# Editing a nanobody against a Chloroflexota histidine phosphatase

The target was a histidine phosphatase family protein from a Chloroflexota bacterium, possibly one domain of it. The site combined a helical surface, rich in charged side chains, with several neighbouring loops.

Target sequence: MLKLYLIRHGETQWNAEGRIQGHSDIELNARGLEQARLLAARFRGEGAFDALYASPLRRAWRTATLVGEALNLPVISDARLIERSLGRLDGLTMPEIEEKFPDVHHAWHNGGPRPHIPDEEARETFIERTRSFLQDLRAQHHAGRVIAITHGGTINMLLMTGLNLDPERPLPFHIDNTSLNILHWGERGARLHLLNDTCHLHAPQPTFGTYSQYNAVQKINAAEVQ

Starting nanobody: QVQLVESGGGLVQPGGSLRLSCVASGFTSNMYMLNWFRQAPGKEREFVAGVLAGVDFKYYADSVKGRFTVSRDDAKNTVYLQMNSLKPEDTGVYYCKRREIGQPYALWGQGTQVTVSS

Computed backbone of the complex, before any changes:
């Protein structure tokens, strides 16, 4: 059985500001680095992993470097794991999108036909590259535990294609920074084992994962602009 | 100055072939996404084919799979679109669009006309 651990990168300043990032190469902010260190500590208590893949975008690569150090694994770059580009929306907040691209904003809020976004990565391209990654991953890893550190939109598409859901439908999964999202492949296909787990962000105790409440950090704000 | 220039368009009969070139100048990275689009008169631009150069991953719209092939010559900073078994519905202006991985903006070429007609 192959177990695929899909992980969203740590927080960036654009996550904190609610800006769409796409292909923009924004670094982790201070909170994002702390999230990545907590994630790495969570992995130190795990058994062996067979491989660690990451998006080459710095926010994902840096998160993966910390996990790789904790697991004593090299990070394998795979550009199929980059975030989807939303073209002219990259760098904008939702209020700025409402002002500059009101038709896109309207469709997102009212469920109309998917609007064309200038310079966006084609949906077909996004579907194909994520499907290709899964196909190659399964060919290389018949069984075991594999990690891929990537982005919110890309995790959504990997889950859609991995679970044989219609990839043309709106992407439905809420994915927080550094969350664990786990697929299991057995004889009968893929099953979602874990979704959006951030337990490493809530505990100060390093043994077993005993955790205390962080009143100031109990609320994990998912960037609404995944 | 960065530029993309398409060439290789023309008039061809159904079943014929053309090879389009997209020449990039002023770029130094080999980590990019380059897509071919086409636009028929009165229609929106549609995706045709592309390459994610970092892993040499190539992808195609369903309408062109098996007929079109993307290839690269990194020494010439050129991406090619080989178009075989051309049909009248392949007629349009073909554009290349390049985005460097890690940059938020894409650059478009000015287009090359492809006409498939008897």

Both chains are numbered sequentially, with no antibody numbering scheme. All structures and binding effects here are model predictions, and experiments might show something different.

In the starting model, the nanobody's CDR2 lay against target Asp78 to Arg80 and the helix bearing Thr125, Glu128, Arg129 and Ser132. CDR3 reached the target loops around His23, Ile82 and Asp119, and CDR1 and the framework added further contacts. Each round edited the best design so far, the incumbent, and was judged against it.

## Round 1: F57H

F57H, in CDR2, made predicted binding much weaker. The binder's Phe57 had rested against target Arg80, Glu128, Arg129 and Ser132, whereas the histidine variant could not be placed reliably. Long charged side chains offer a good deal of hydrocarbon to pack against, and a smaller, more polar ring probably covered it less well.

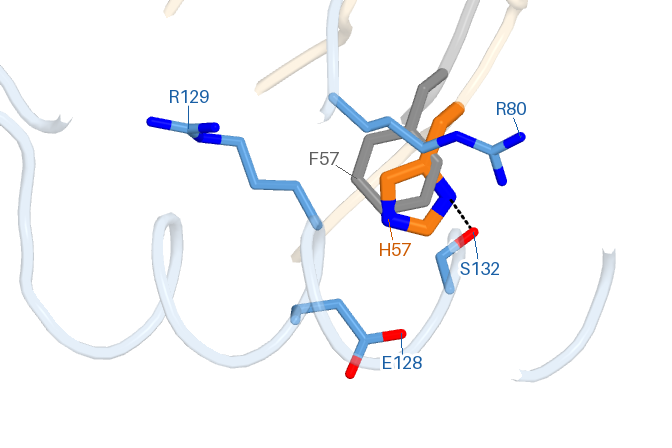
F57H beside target Arg80, Glu128, Arg129 and Ser132, with the old side chain gray, the new one orange and target residues blue. Dashes in these pictures mark polar contacts in a single prediction; the text goes by what most predictions agree on, which may be fewer bonds.

## Round 2: V55F

With V55F, also in CDR2, predicted affinity was far lower. Val55 had sat against target Asp78 and Arg80, and with phenylalanine there was no dependable docked structure. The ring may have been too bulky for a place that suited a compact side chain.

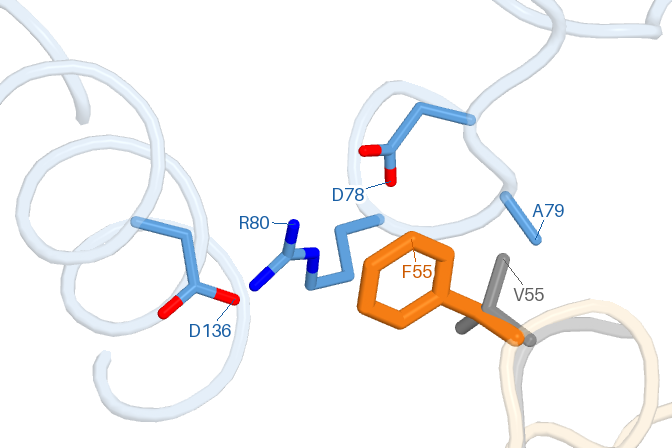
V55F with target Asp78, Ala79, Arg80 and Asp136.

## Round 3: L52P

The modelled interface deteriorated sharply with L52P. Leu52 of CDR2 had packed against target Ala79 and Arg80, and the proline variant's placement was uncertain. Proline shortens the side chain and constrains the backbone, so it could have both removed packing and distorted the loop. The starting design remained the incumbent.

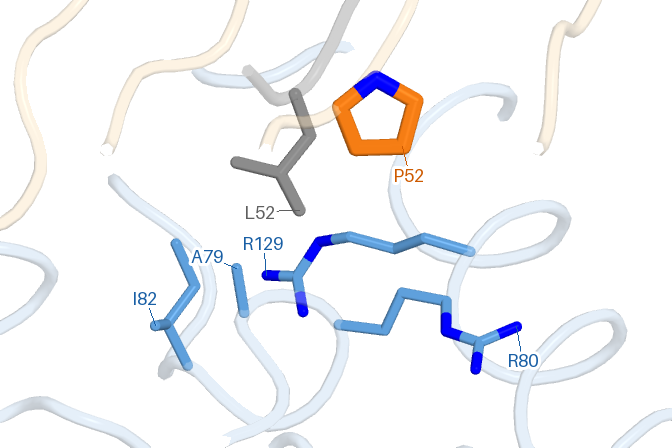
L52P with target Ala79, Arg80, Ile82 and Arg129.

## Round 4: Y59E

Y59E, in CDR2, gave stronger predicted binding and was carried forward. Tyr59 had simply leaned on target Thr125. The glutamate hydrogen-bonded to both the side chain and the backbone of that threonine, and packed against it and Glu128. This closer engagement of the helix apparently outweighed the loss of a salt bridge between binder Lys65 and target Glu128.

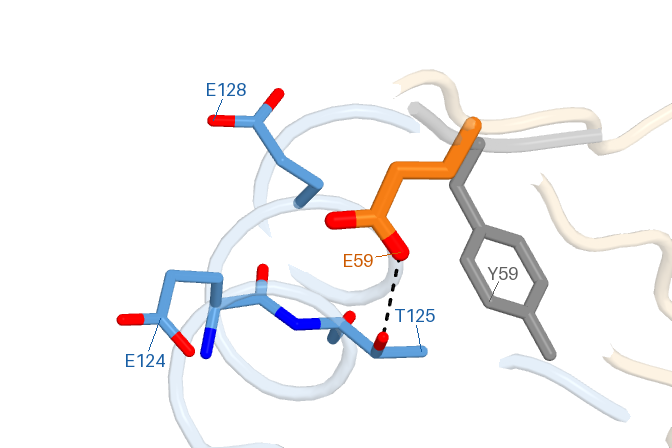
Y59E with target Glu124, Thr125 and Glu128.

## Round 5: F57L, E59Y and R99L

Together, F57L and E59Y in CDR2 and R99L in CDR3 raised predicted affinity, and all three entered the incumbent. Leu57 kept the phenylalanine's contacts with target Arg80, Arg129 and Ser132, but not Glu128. The restored Tyr59 gave up the glutamate's hydrogen bonds while still packing on Thr125 and Glu128. Leu99 stayed against target His23, without the arginine's contact with Ser85 or its hydrogen bond to the Asp119 backbone.

Elsewhere, the binder's framework Phe47 settled against target Ala122, Glu124 and Thr125. Binder Val55 lost target Asp78, and binder Gly102 lost its backbone hydrogen bond to target Asp25. Overall, polar contacts seemed to have been traded for better packing, though no single edit could be credited.

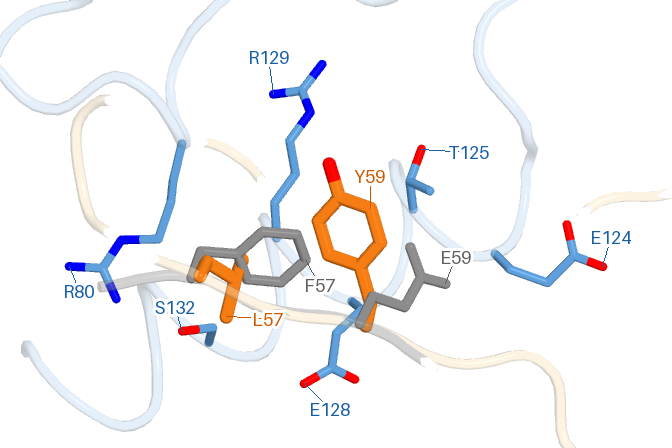
F57L and E59Y with target Arg80, Glu124, Thr125, Glu128, Arg129 and Ser132.

## Round 6: L57Y, Y59F and L99V

Predicted binding was much weaker after L57Y, Y59F and L99V, and the incumbent stood. The original side chains had covered target Arg80, the Thr125 to Ser132 helix and His23, but the variant yielded no trustworthy complex. Tyrosine might have put a hydroxyl in an awkward place at 57, or valine might have been too short at 99. This round could not separate the three effects.

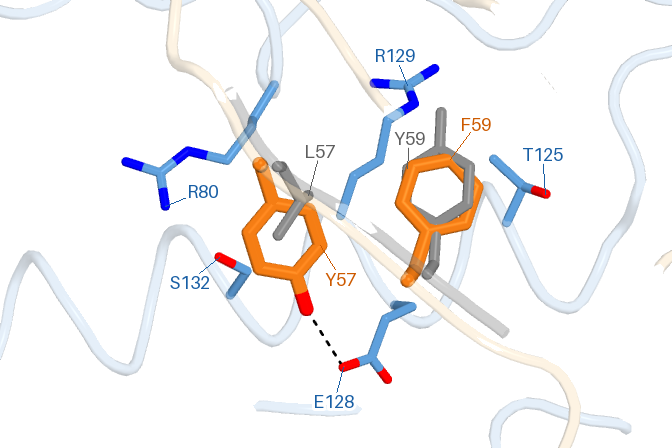
L57Y and Y59F with target Arg80, Thr125, Glu128, Arg129 and Ser132.

## Round 7: A106G

A106G, in CDR3, left predicted affinity essentially unchanged and was not kept. Neither alanine nor glycine made a persistent contact with the target. The neighbouring binder Tyr105 came to rest on target Gly87 and Arg88, perhaps because the loop was more flexible, but to no evident benefit.

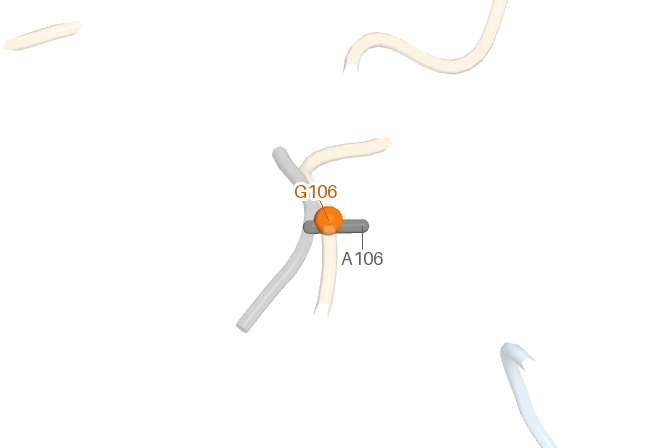
A106G, with no target residue near enough to be drawn.

## Round 8: L99M

The modelled interface improved with L99M, which became part of the incumbent. Leu99 had packed on target His23, whereas the methionine lay against Glu121. Binder Gly102 and Gln103 now both formed backbone-to-backbone hydrogen bonds with His23, and binder Tyr59 extended its packing to target Arg129. A flexible, unbranched and uncharged side chain may have let CDR3 settle more closely against the His23 loop.

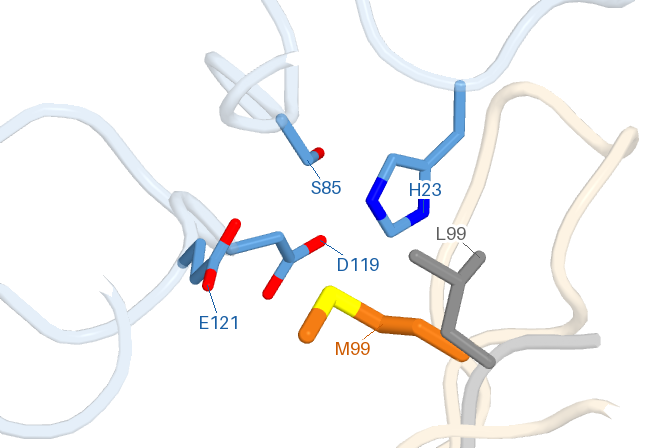
L99M with target His23, Ser85, Asp119 and Glu121.

## Round 9: M31W, L57T and Y59E

Combining M31W in CDR1 with L57T and Y59E lowered predicted affinity greatly, and none was retained. Met31 had only grazed target Pro56 and Ala79, while Leu57 and Tyr59 had covered Arg80 and the Thr125 to Ser132 helix. The variant's position on the target was too uncertain to read new contacts. Glu59 had helped in round 4, which cast some suspicion on the bulky tryptophan or the small, polar threonine, but its surroundings had since changed.

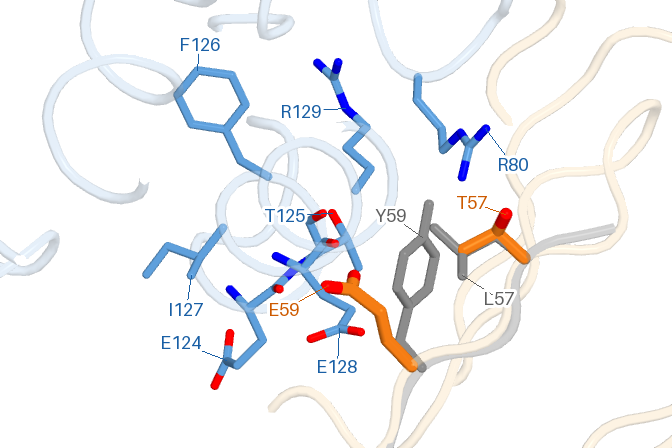
L57T and Y59E, with the variant laid onto the earlier design's pose, beside target Arg80 and Glu124 through Arg129.

## Round 10: G54R

G54R, in CDR2, made no appreciable difference to predicted binding, so glycine stayed. Gly54 had only brushed target Ala79, and the arginine packed against it. With no hydrogen bond or salt bridge gained, this extra contact probably offered little.

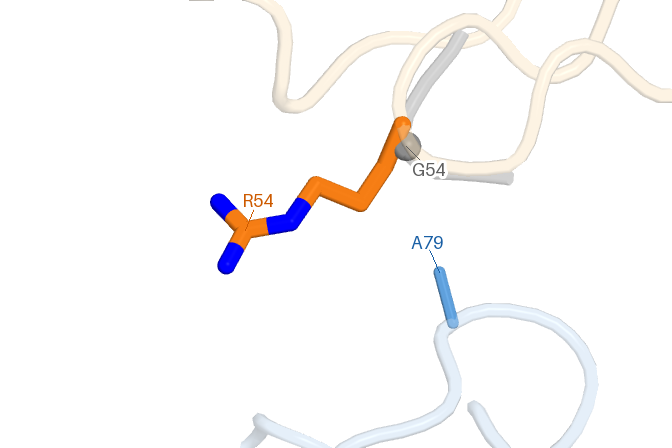
G54R with target Ala79.

## Round 11: G102T

G102T, in CDR3, caused the modelled interface to deteriorate severely. Gly102 had hydrogen-bonded to the backbone of target His23, while the threonine made only a glancing contact with Asp25. Binder Lys97 also lost its hydrogen bond to the target Asp119 backbone, and binder Tyr59 lost target Arg129. A new contact between binder Ile101 and target Pro56 did not compensate. The loop probably needed glycine's small size or backbone freedom, and the incumbent kept it.

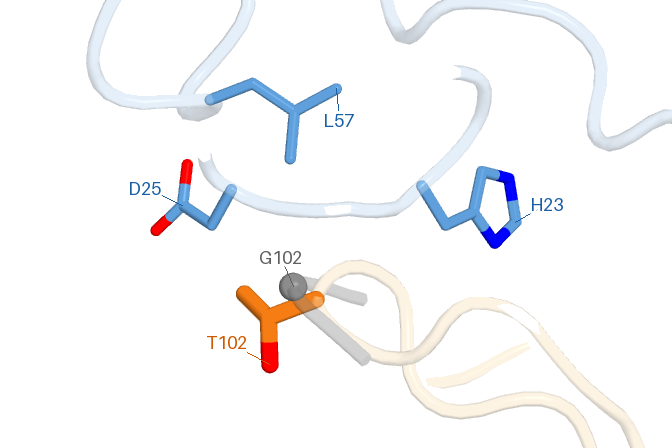
G102T with the target's His23, Asp25 and Leu57.

## Round 12: L57P

Predicted binding was weaker with L57P, which was not adopted. The binder's Leu57 had spanned target Arg80, Arg129 and Ser132, but proline only just reached Ser132. Target Thr125 also exchanged binder Phe47 for Met33 as a packing partner. Although nonpolar, proline was probably too short to cover the two arginines as leucine and phenylalanine had.

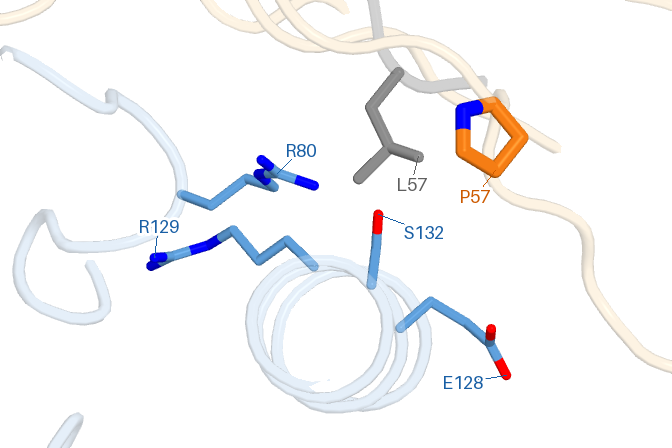
L57P with target Arg80, Glu128, Arg129 and Ser132.

## Round 13: V55Y

V55Y produced far lower predicted affinity, leaving the incumbent in place. Val55 had packed on target Arg80. The tyrosine instead lay against Asp78 and Ala79 and hydrogen-bonded to the backbones of Ser77 and Ala79, while target Thr125 again passed from binder Phe47 to Met33. Taken with round 2, this suggested that an aromatic ring did not fit the valine's place against Arg80, and that new hydrogen bonds could not make up for it.

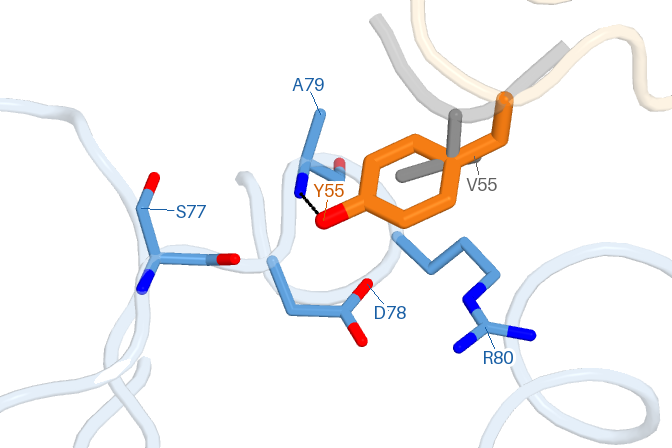
V55Y with target Ser77, Asp78, Ala79 and Arg80.

## Round 14: Y59F

Y59F on its own strengthened predicted binding and joined the incumbent. Phenylalanine packed on the same target residues as tyrosine, Thr125, Glu128 and Arg129, and binder Met99 lost its contact with target Glu121. These contacts did not explain the gain. One possibility is that a polar group here paid its way only when hydrogen-bonded to the target, as the glutamate had been and the tyrosine hydroxyl had not. The result also suggested that the setback in round 6 owed more to the other two edits.

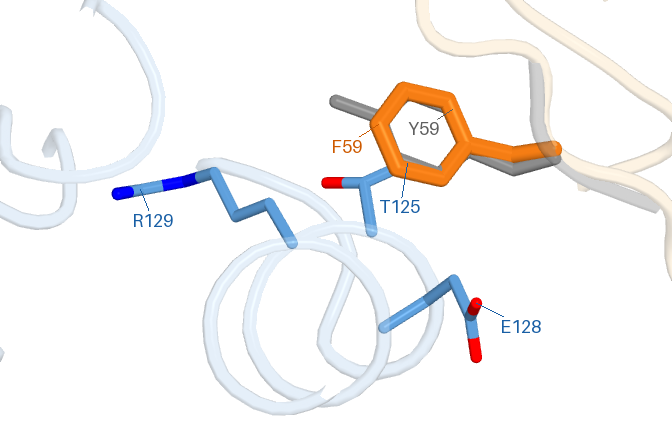
Y59F with target Thr125, Glu128 and Arg129.

## Round 15: Y105A

Predicted affinity held about level with Y105A, in CDR3, and the edit was not carried forward. Neither side chain made a lasting contact with the target, consistent with the ring contributing little to the interface.

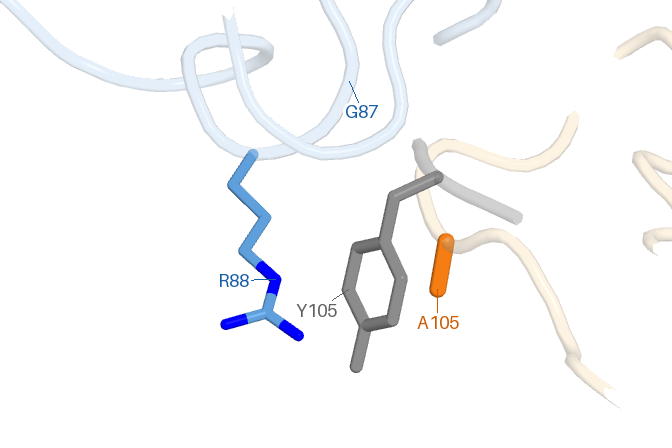
Y105A with target Gly87 and Arg88.

## The best design and what the target favored

The best design came from round 14. It differed from the start by F57L, Y59F and R99M, its predicted binding was much stronger, and its interface was modelled with confidence.

Final nanobody: QVQLVESGGGLVQPGGSLRLSCVASGFTSNMYMLNWFRQAPGKEREFVAGVLAGVDLKFYADSVKGRFTVSRDDAKNTVYLQMNSLKPEDTGVYYCKRMEIGQPYALWGQGTQVTVSS

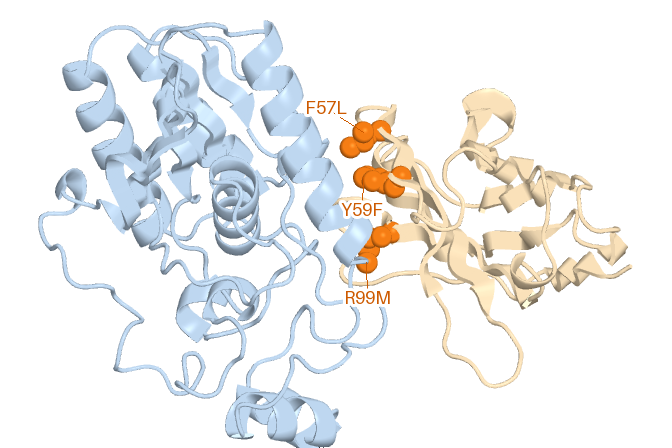
The whole final complex, with the target pale blue, the binder pale orange and the side chains that differ from the start as orange spheres.

Despite the site's many charges, the predictions favored nonpolar packing by CDR2. Binder Leu52, Val55 and Leu57 gathered around target Arg80, with a compact side chain preferred at 55 and a hydrophobic one long enough to reach Arg129 at 57. At binder position 59, phenylalanine along target Thr125, Glu128 and Arg129 was preferred to tyrosine. A hydrogen-bonding glutamate also bettered tyrosine in the starting design, but was never compared directly with phenylalanine.

In CDR3, the predictions favored flexible methionine at 99, which packed on target His23 in the final model, and glycine at 102, which joined Gln103 in bonding to the His23 backbone. Binder Lys97 and Trp108 held the target's Asp119 region, and binder Phe47 covered target Ala122, Glu124 and Thr125, though none of those three was varied. The edits at binder positions 54, 105 and 106 made little difference. The changes to avoid, on these predictions, were proline at 52 or 57, histidine at 57, aromatic rings at 55 and threonine in place of Gly102.